Fitting a minibinder to an Mth938 domain

How can one small protein cover a tryptophan and a cysteine while also satisfying the charged and hydrogen-bonding groups around them? That was the problem posed by a site on the Mth938 domain-containing protein, the target of this 64-residue minibinder. Binding was never measured; every structure and outcome here is a computed prediction.

Target sequence: MSSPEIASLSWGQMKVQGSTKTYKDCKVWPGGSRAWDWRETGTEHSPGVQPADVEEVVKKGVQTLVIGRGMSEALKVPPSTLEYLEKQGIDVRVLQTEQAVKEYNALVAQGVRVGGVFHSTC

Starting binder: QLRKILKNLFKVIDKTRGYKDPFSYEELKELLKENGYNYDLDEDDYKVFLELLKKAYKKEKGLQ

A model of the two together, with the target as the first chain:
Amino acid sequence: MSSPEIASLSWGQMKVQGSTKTYKDCKVWPGGSRAWDWRETGTEHSPGVQPADVEEVVKKGVQTLVIGRGMSEALKVPPSTLEYLEKQGIDVRVLQTEQAVKEYNALVAQGVRVGGVFHSTC
Amino acid sequence: QLRKILKNLFKVIDKTRGYKDPFSYEELKELLKENGYNYDLDEDDYKVFLELLKKAYKKEKGLQ
Repeated sequence: MSSPEIASLSWGQMKVQGSTKTYKDCKVWPGGSRAWDWRETGTEHSPGVQPADVEEVVKKGVQTLVIGRGMSEALKVPPSTLEYLEKQGIDVRVLQTEQAVKEYNALVAQGVRVGGVFHSTC
Repeated sequence: QLRKILKNLFKVIDKTRGYKDPFSYEELKELLKENGYNYDLDEDDYKVFLELLKKAYKKEKGLQ
């Protein structure tokens, strides 16, 4: 299954092709998307994205994972999460969320099995 | 978009009572709601947004 495009981004709102939902935080993978609910893992802006936050997307079998760390880059991505992704053999891109969406959609257009986790507020 | 939101909030803050430090996240939540910024933010988002607001407001007014 192919990775869905991110159809729109504005501060605090994201839409993904194939979904009727508007997300604040979202996970995307080849064939799907859902809300990224930080309460599931206990994630906060600091120390940031945990391995558990990206594990679901990794298990879908992605080559590249894009992390959108917020419109103001307030969401940290600690070394433990980067190390987890490296051990899975996954190419990781950590970017400000506007840039992250552009990079993600470019990878989709190239036919890459790309997934992502995106934070659309701070 | 954030810059536009902040500029509008600064106008409201200036018109009401001026900026008070500490400006609580409860006050920020109400300010956002009253001005039509109806985001589904959690407490952690509000805390981070408050820090960004404080920094930007002090810079706008030439405060340290």

At the start, binder loop residues Gln1, Leu2, Tyr39 and Leu41 lay against the target's Trp11. On the binder's third helix, Asp44 hydrogen-bonded to target His45, Asp45 paired with target Lys24, and Val48, Phe49 and Leu52 touched target Cys122. Each mutant was made from, and compared with, the best design so far, called the template.

1. D45E+L52I gave a predicted gain. On helix 3, Asp45 had formed a salt bridge with target Lys24 and a hydrogen bond to Thr121. Glu45 gave up the bridge but kept Thr121, touched target His45, and hydrogen-bonded to His119 and the Cys122 backbone. Its extra methylene probably supplied the reach, though Ile52, still against target Cys122, may have contributed. This became the template.

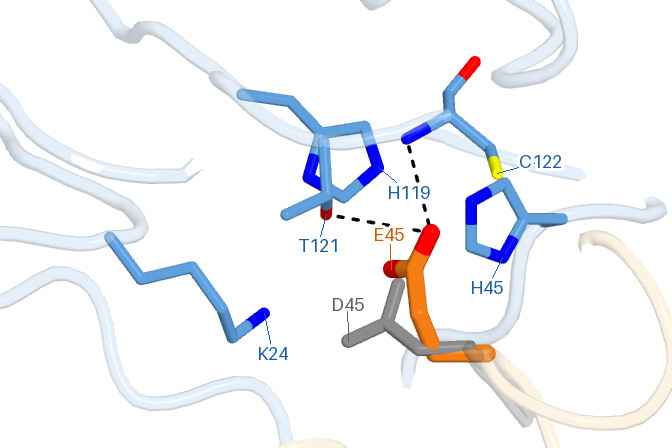
D45E beside target Lys24, His45, His119, Thr121 and Cys122, with the old side chain gray, the new one orange and target residues blue. Here and below, any dashes link polar atoms that lie close in one sampled model; the description keeps to bonds found in a majority of the models.

2. N8I+L31I was expected to be a stronger binder and was carried forward. Neither position, in helices 1 and 2 respectively, had a lasting target contact before or after. Binder Tyr39 gained a hydrogen bond to the backbone of target Trp11, so the benefit may have come indirectly through the fold.

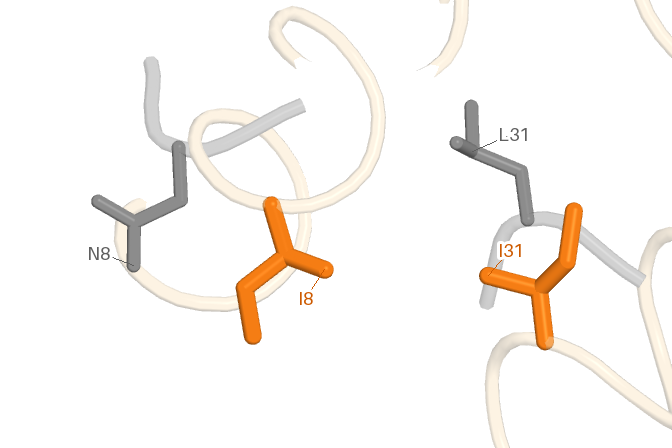
N8I+L31I, with no target residue near enough to draw.

3. D21E+E45D+K61Y brought a large predicted loss, and the binder could no longer be placed reliably. Loop residue Asp21 and helix 3 residue Lys61 had made no regular target contact. Suspicion therefore fell on shortening Glu45, which had hydrogen-bonded to target His45, His119, Thr121 and Cys122.

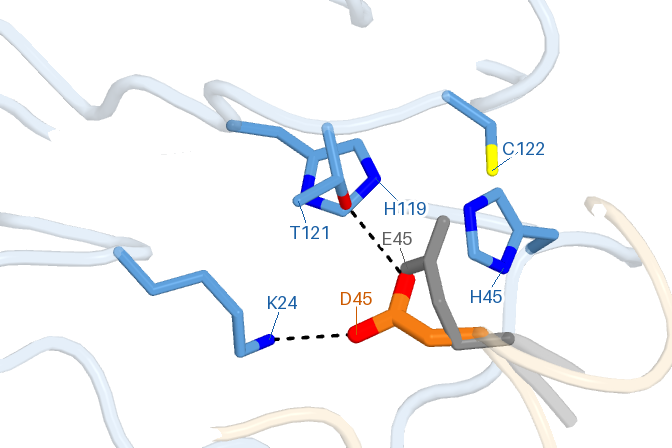
E45D with target Lys24, His45, His119, Thr121 and Cys122.

4. D40Y+E45D was expected to be a much weaker binder. Its position on the target was uncertain, leaving no new contacts to read. Binder loop residue Asp40 had only grazed target Lys24, so losing the reach of Glu45 again seemed a likely cause, although the bulky tyrosine could also have interfered.

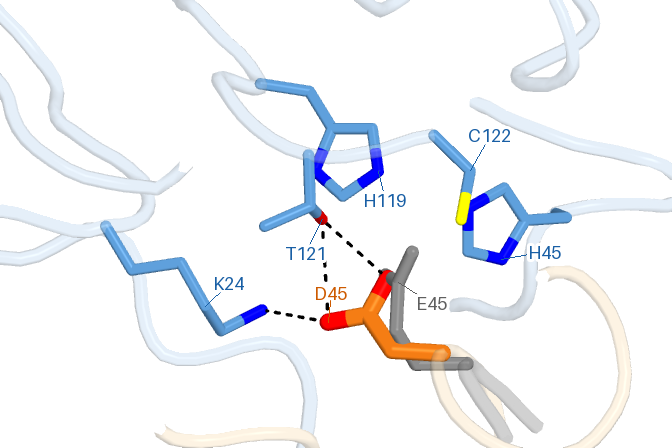
E45D near target His119, Thr121 and Cys122.

5. D44K+I52V produced a large predicted loss. On helix 3, Lys44 replaced a like-charge pairing with a salt bridge to target Glu44, but lacked the hydrogen bonds that Asp44 had made to target His45. Val52 touched target Ser72 and Cys122, while binder Glu45 lost hold of Cys122. The better charge match apparently could not repay these costs.

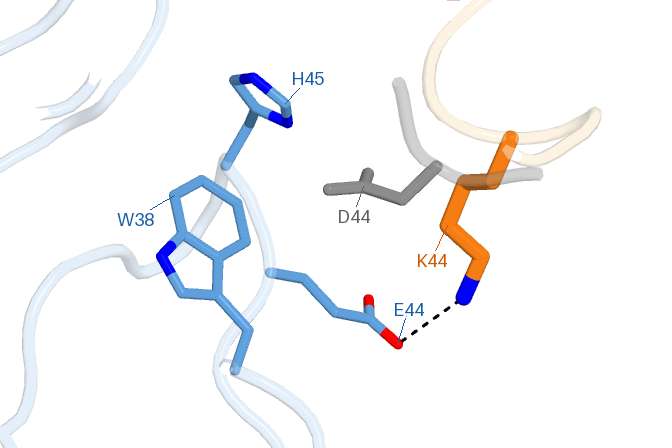
D44K beside target Trp38, Glu44 and His45.

6. With Q1M+D44E, the predicted loss was large, and no dependable bound arrangement emerged. The binder's terminal Gln1 had merely brushed target Ser10, Trp11 and Met71. Glutamate preserved the charge at binder position 44, suggesting that aspartate's shorter length mattered for meeting target His45, though the methionine's effect was not tested separately.

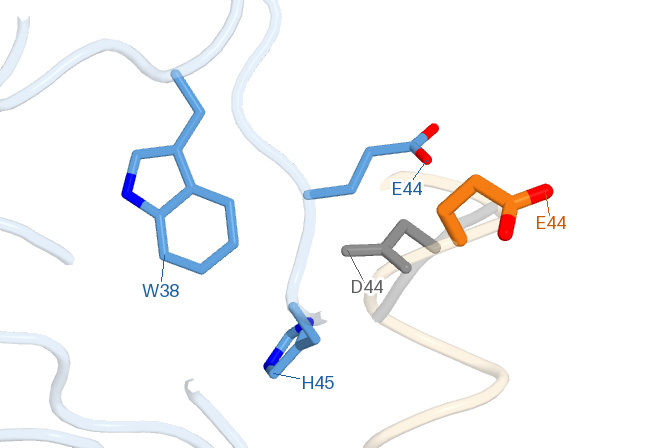
D44E laid onto the template's pose, with target Trp38, Glu44 and His45.

7. G18S+E45D was expected to be a weaker binder. Loop position 18 had no persistent target contact in either form. Asp45 returned to its original partners, target Lys24 and Thr121, and lost His45, His119 and Cys122, while binder Leu41 gained contact with Thr121. This reversal supported the idea that the longer acid suited the site.

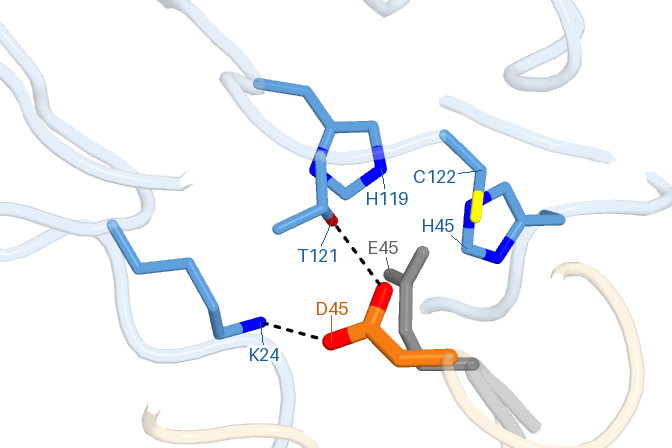
E45D among target Lys24, His45, His119 and Thr121.

8. F49R+I52Q led to a large predicted loss and an unresolved binding position. On helix 3, Phe49 had rested against target Trp11 and Cys122, and Ile52 against Cys122. Charged and polar groups are costly to remove from water, which probably made arginine and glutamine poor covers for this nonpolar patch.

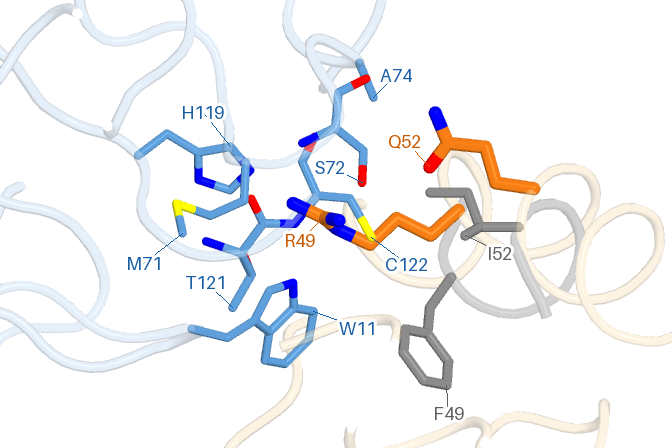
F49R+I52Q laid onto the template's pose, near target Trp11, Ser72, Ala74 and Cys122.

9. L2K+D44K was expected to be a far weaker binder, with no trustworthy placement. Leu2, in the binder's opening loop, had touched target Trp11, and Asp44 had held target His45. The lysines may thus have disturbed both the nonpolar and polar parts of the interface.

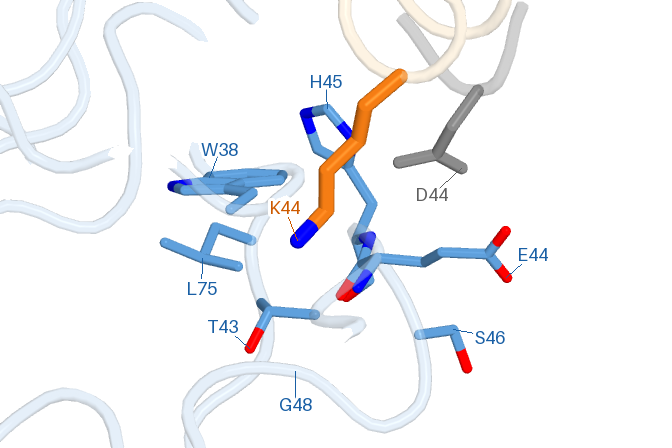
D44K laid onto the template's pose, near target Trp38, Glu44 and His45.

10. Y25K+Y39V yielded a predicted gain and became the template. Position 25, in helix 2, had no stable target contact before or after. In the loop, Val39 stayed against target Trp11 and touched Lys24, giving up tyrosine's contact with Gly12 and its hydrogen bond to the Trp11 backbone. These contacts did not clearly explain the gain.

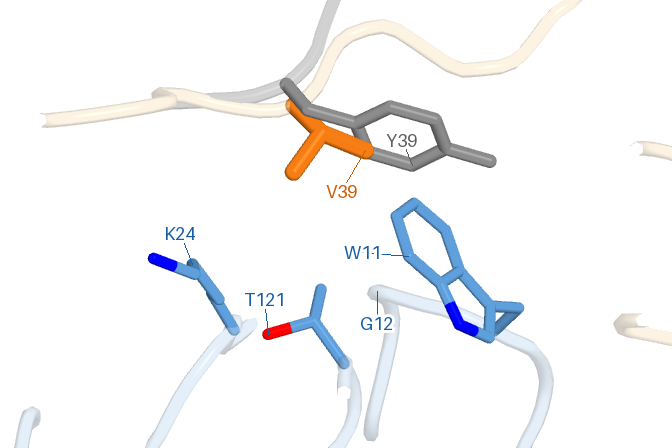
Y39V with target Trp11, Gly12, Lys24 and Thr121.

11. K4R+I5V+D21N was expected to be a stronger binder, and all three changes were kept. Positions 4 (helix 1) and 21 (a loop) made no regular target contact, and Val5 in helix 1 lost isoleucine's contact with target Trp11. Binder Leu32 now reached that ring, while Val39 traded target Lys24 for Gly12. Repacking around the tryptophan may have helped, but no single change could be credited.

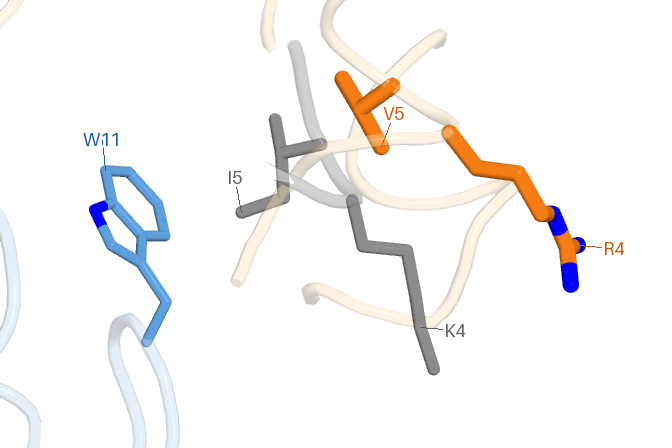
K4R+I5V near target Trp11.

12. R3K+L32F+E45D caused a large predicted loss. Position 3, in helix 1, remained without a steady partner. Phe32 in helix 2 kept contact with target Trp11, which binder Tyr37 left and Leu41 joined. Asp45 retained target Lys24, His119 and Thr121 but lost His45 and the Cys122 backbone. Either the shorter acid or the rearrangement around the ring could have been responsible.

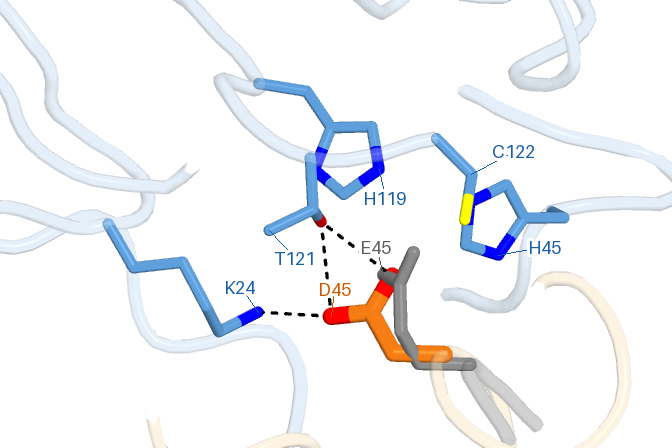
E45D alongside target His45, His119, Thr121 and Cys122.

13. Y37I+I52H came out as a predicted loss. Loop residue Ile37 touched target Trp11 as tyrosine had, but His52 met target Ala74 instead of Cys122. Binder Leu32 and Val39 also came away from Trp11, and Glu45 lost its hydrogen bond to target His119, suggesting a general loosening.

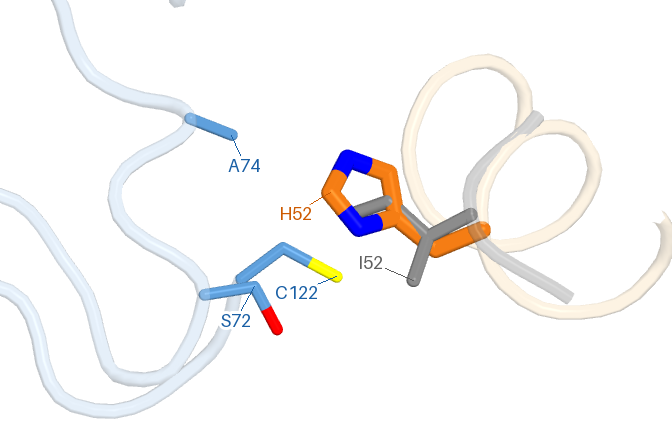
I52H with target Ser72, Ala74 and Cys122.

14. Y37G+E45I was expected to be a much weaker binder and had no clear position on the target. Glycine removed the loop side chain that had lain against target Trp11. Isoleucine could form neither the salt bridge nor the side-chain hydrogen bonds of Glu45, so both changes were plausible causes.

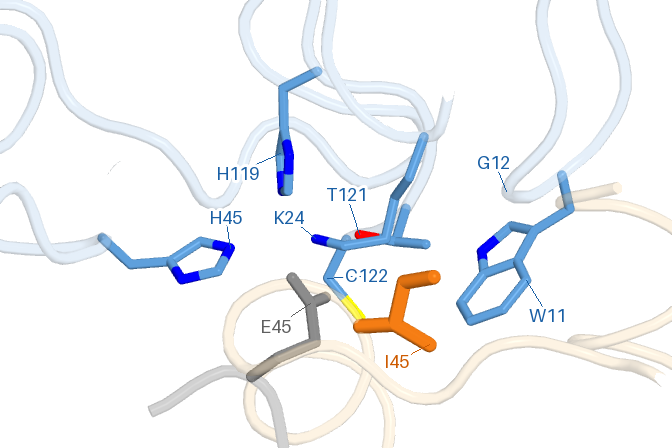
E45I laid onto the template's pose, near target Lys24, His119, Thr121 and Cys122.

15. For Q1H+Y37F+E45N, the result was a large predicted loss, with the complex too uncertain to interpret. Binder Gln1 had hydrogen-bonded to the backbone of target Trp11, and Tyr37 had touched that residue. Asparagine can hydrogen-bond, but at position 45 it probably lacked the reach and charge to replace glutamate.

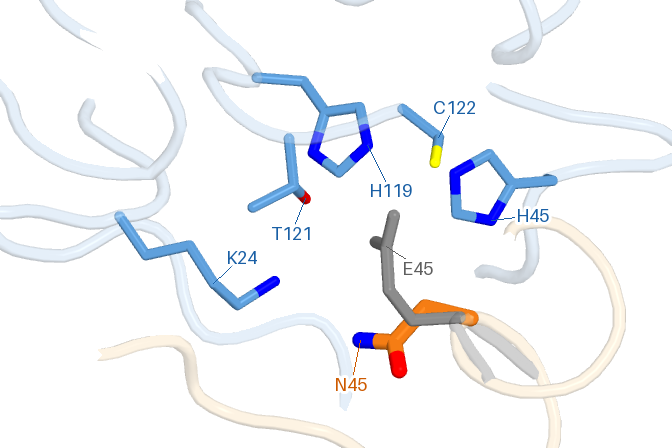
E45N laid onto the template's pose, with target Lys24, His45, His119, Thr121 and Cys122.

16. G36A+E45D+V48D showed a large predicted loss. Loop position 36 still only skimmed target Gln13. Asp45 kept target Lys24 and Thr121 and touched Trp11, but lost His45, His119 and Cys122. On helix 3, Asp48 stayed against Cys122 and exchanged valine's His45 contact for a hydrogen bond to Trp11, which binder Leu32 and Tyr37 left. New polar bonds apparently did not offset the lost contacts and a charge on a nonpolar patch.

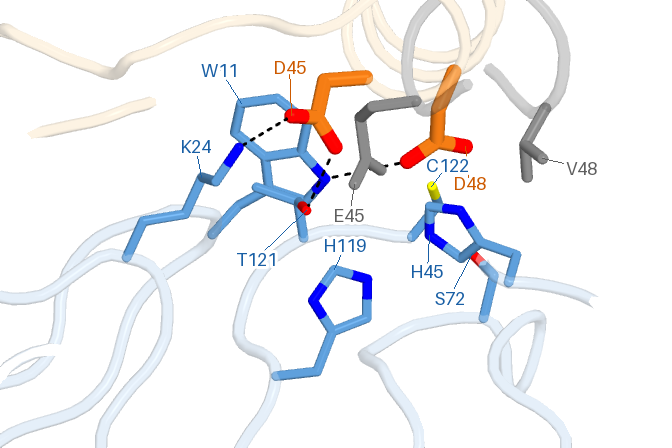
E45D+V48D with target Trp11, Lys24, His45, Thr121 and Cys122.

17. L32A+V39M+F49I was expected to be a far weaker binder, and no reliable complex formed in the prediction. Leu32 in helix 2, Val39 in the loop and Phe49 in helix 3 had all touched target Trp11. The replacements were nonpolar too, which suggested that shape mattered as well as hydrophobicity.

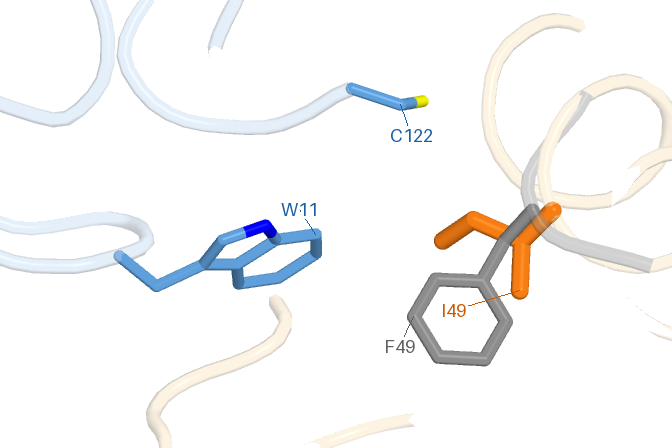
F49I beside target Trp11 and Cys122.

18. L32M+D44S resulted in a large predicted loss. Met32 did not maintain leucine's contact with target Trp11, and Ser44 lost aspartate's contacts with target Glu44 and His45. Binder Gln1, Leu2 and Val5 gained contacts with target Met71, Ser72 and Trp11 respectively, perhaps because the binder shifted as its grip weakened.

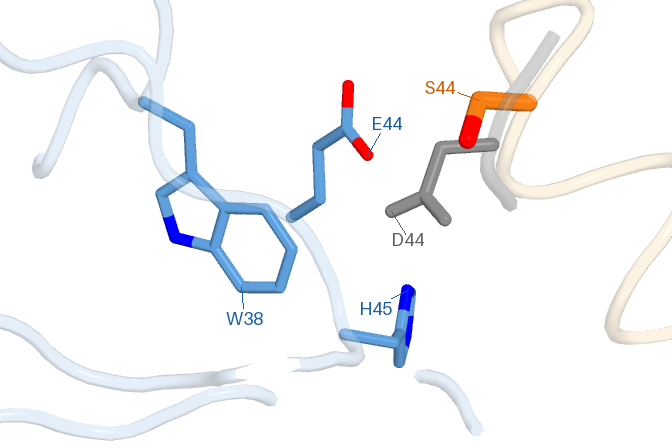
D44S with target Trp38, Glu44 and His45.

The best design overall was mutant 11, expected to be a much stronger binder than the start, with a confidently predicted interface. It carried K4R+I5V+N8I+D21N+Y25K+L31I+Y39V+D45E+L52I.

Final binder: QLRRVLKILFKVIDKTRGYKNPFSKEELKEILKENGYNVDLDEDEYKVFLEILKKAYKKEKGLQ

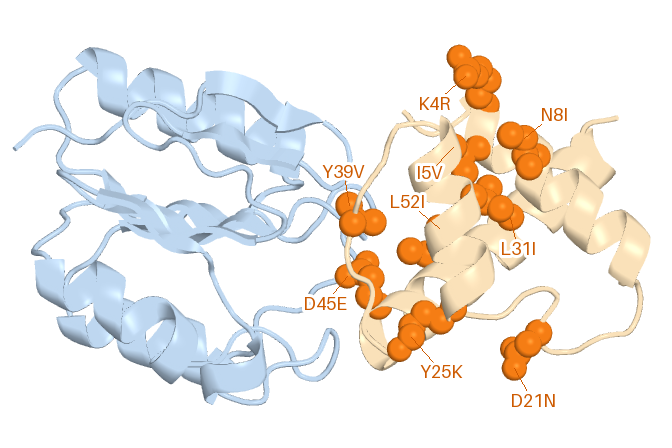
The final complex, with the target pale blue, the binder pale orange and side chains that differ from the start as orange spheres.

For this target, the predictions favored two neighbouring acids of different lengths on the binder's third helix. Asp44 hydrogen-bonded to the side chain and backbone of target His45, despite the nearby negative charge of target Glu44. The longer Glu45 reached target Lys24, His119, Thr121 and the Cys122 backbone. Every mutant that replaced either acid was a predicted loss, although each carried other changes as well.

Beside these acids, the predictions favored well-fitted nonpolar side chains: binder Leu2, Leu32, Tyr37, Val39 and Phe49 around target Trp11, and Val48, Phe49 and Ile52 over target Cys122. They argued against shortening or neutralizing Glu45, swapping Asp44 just to match a neighbouring charge, reshaping several tryptophan contacts at once, and putting polar or charged groups at binder positions 48, 49 and 52.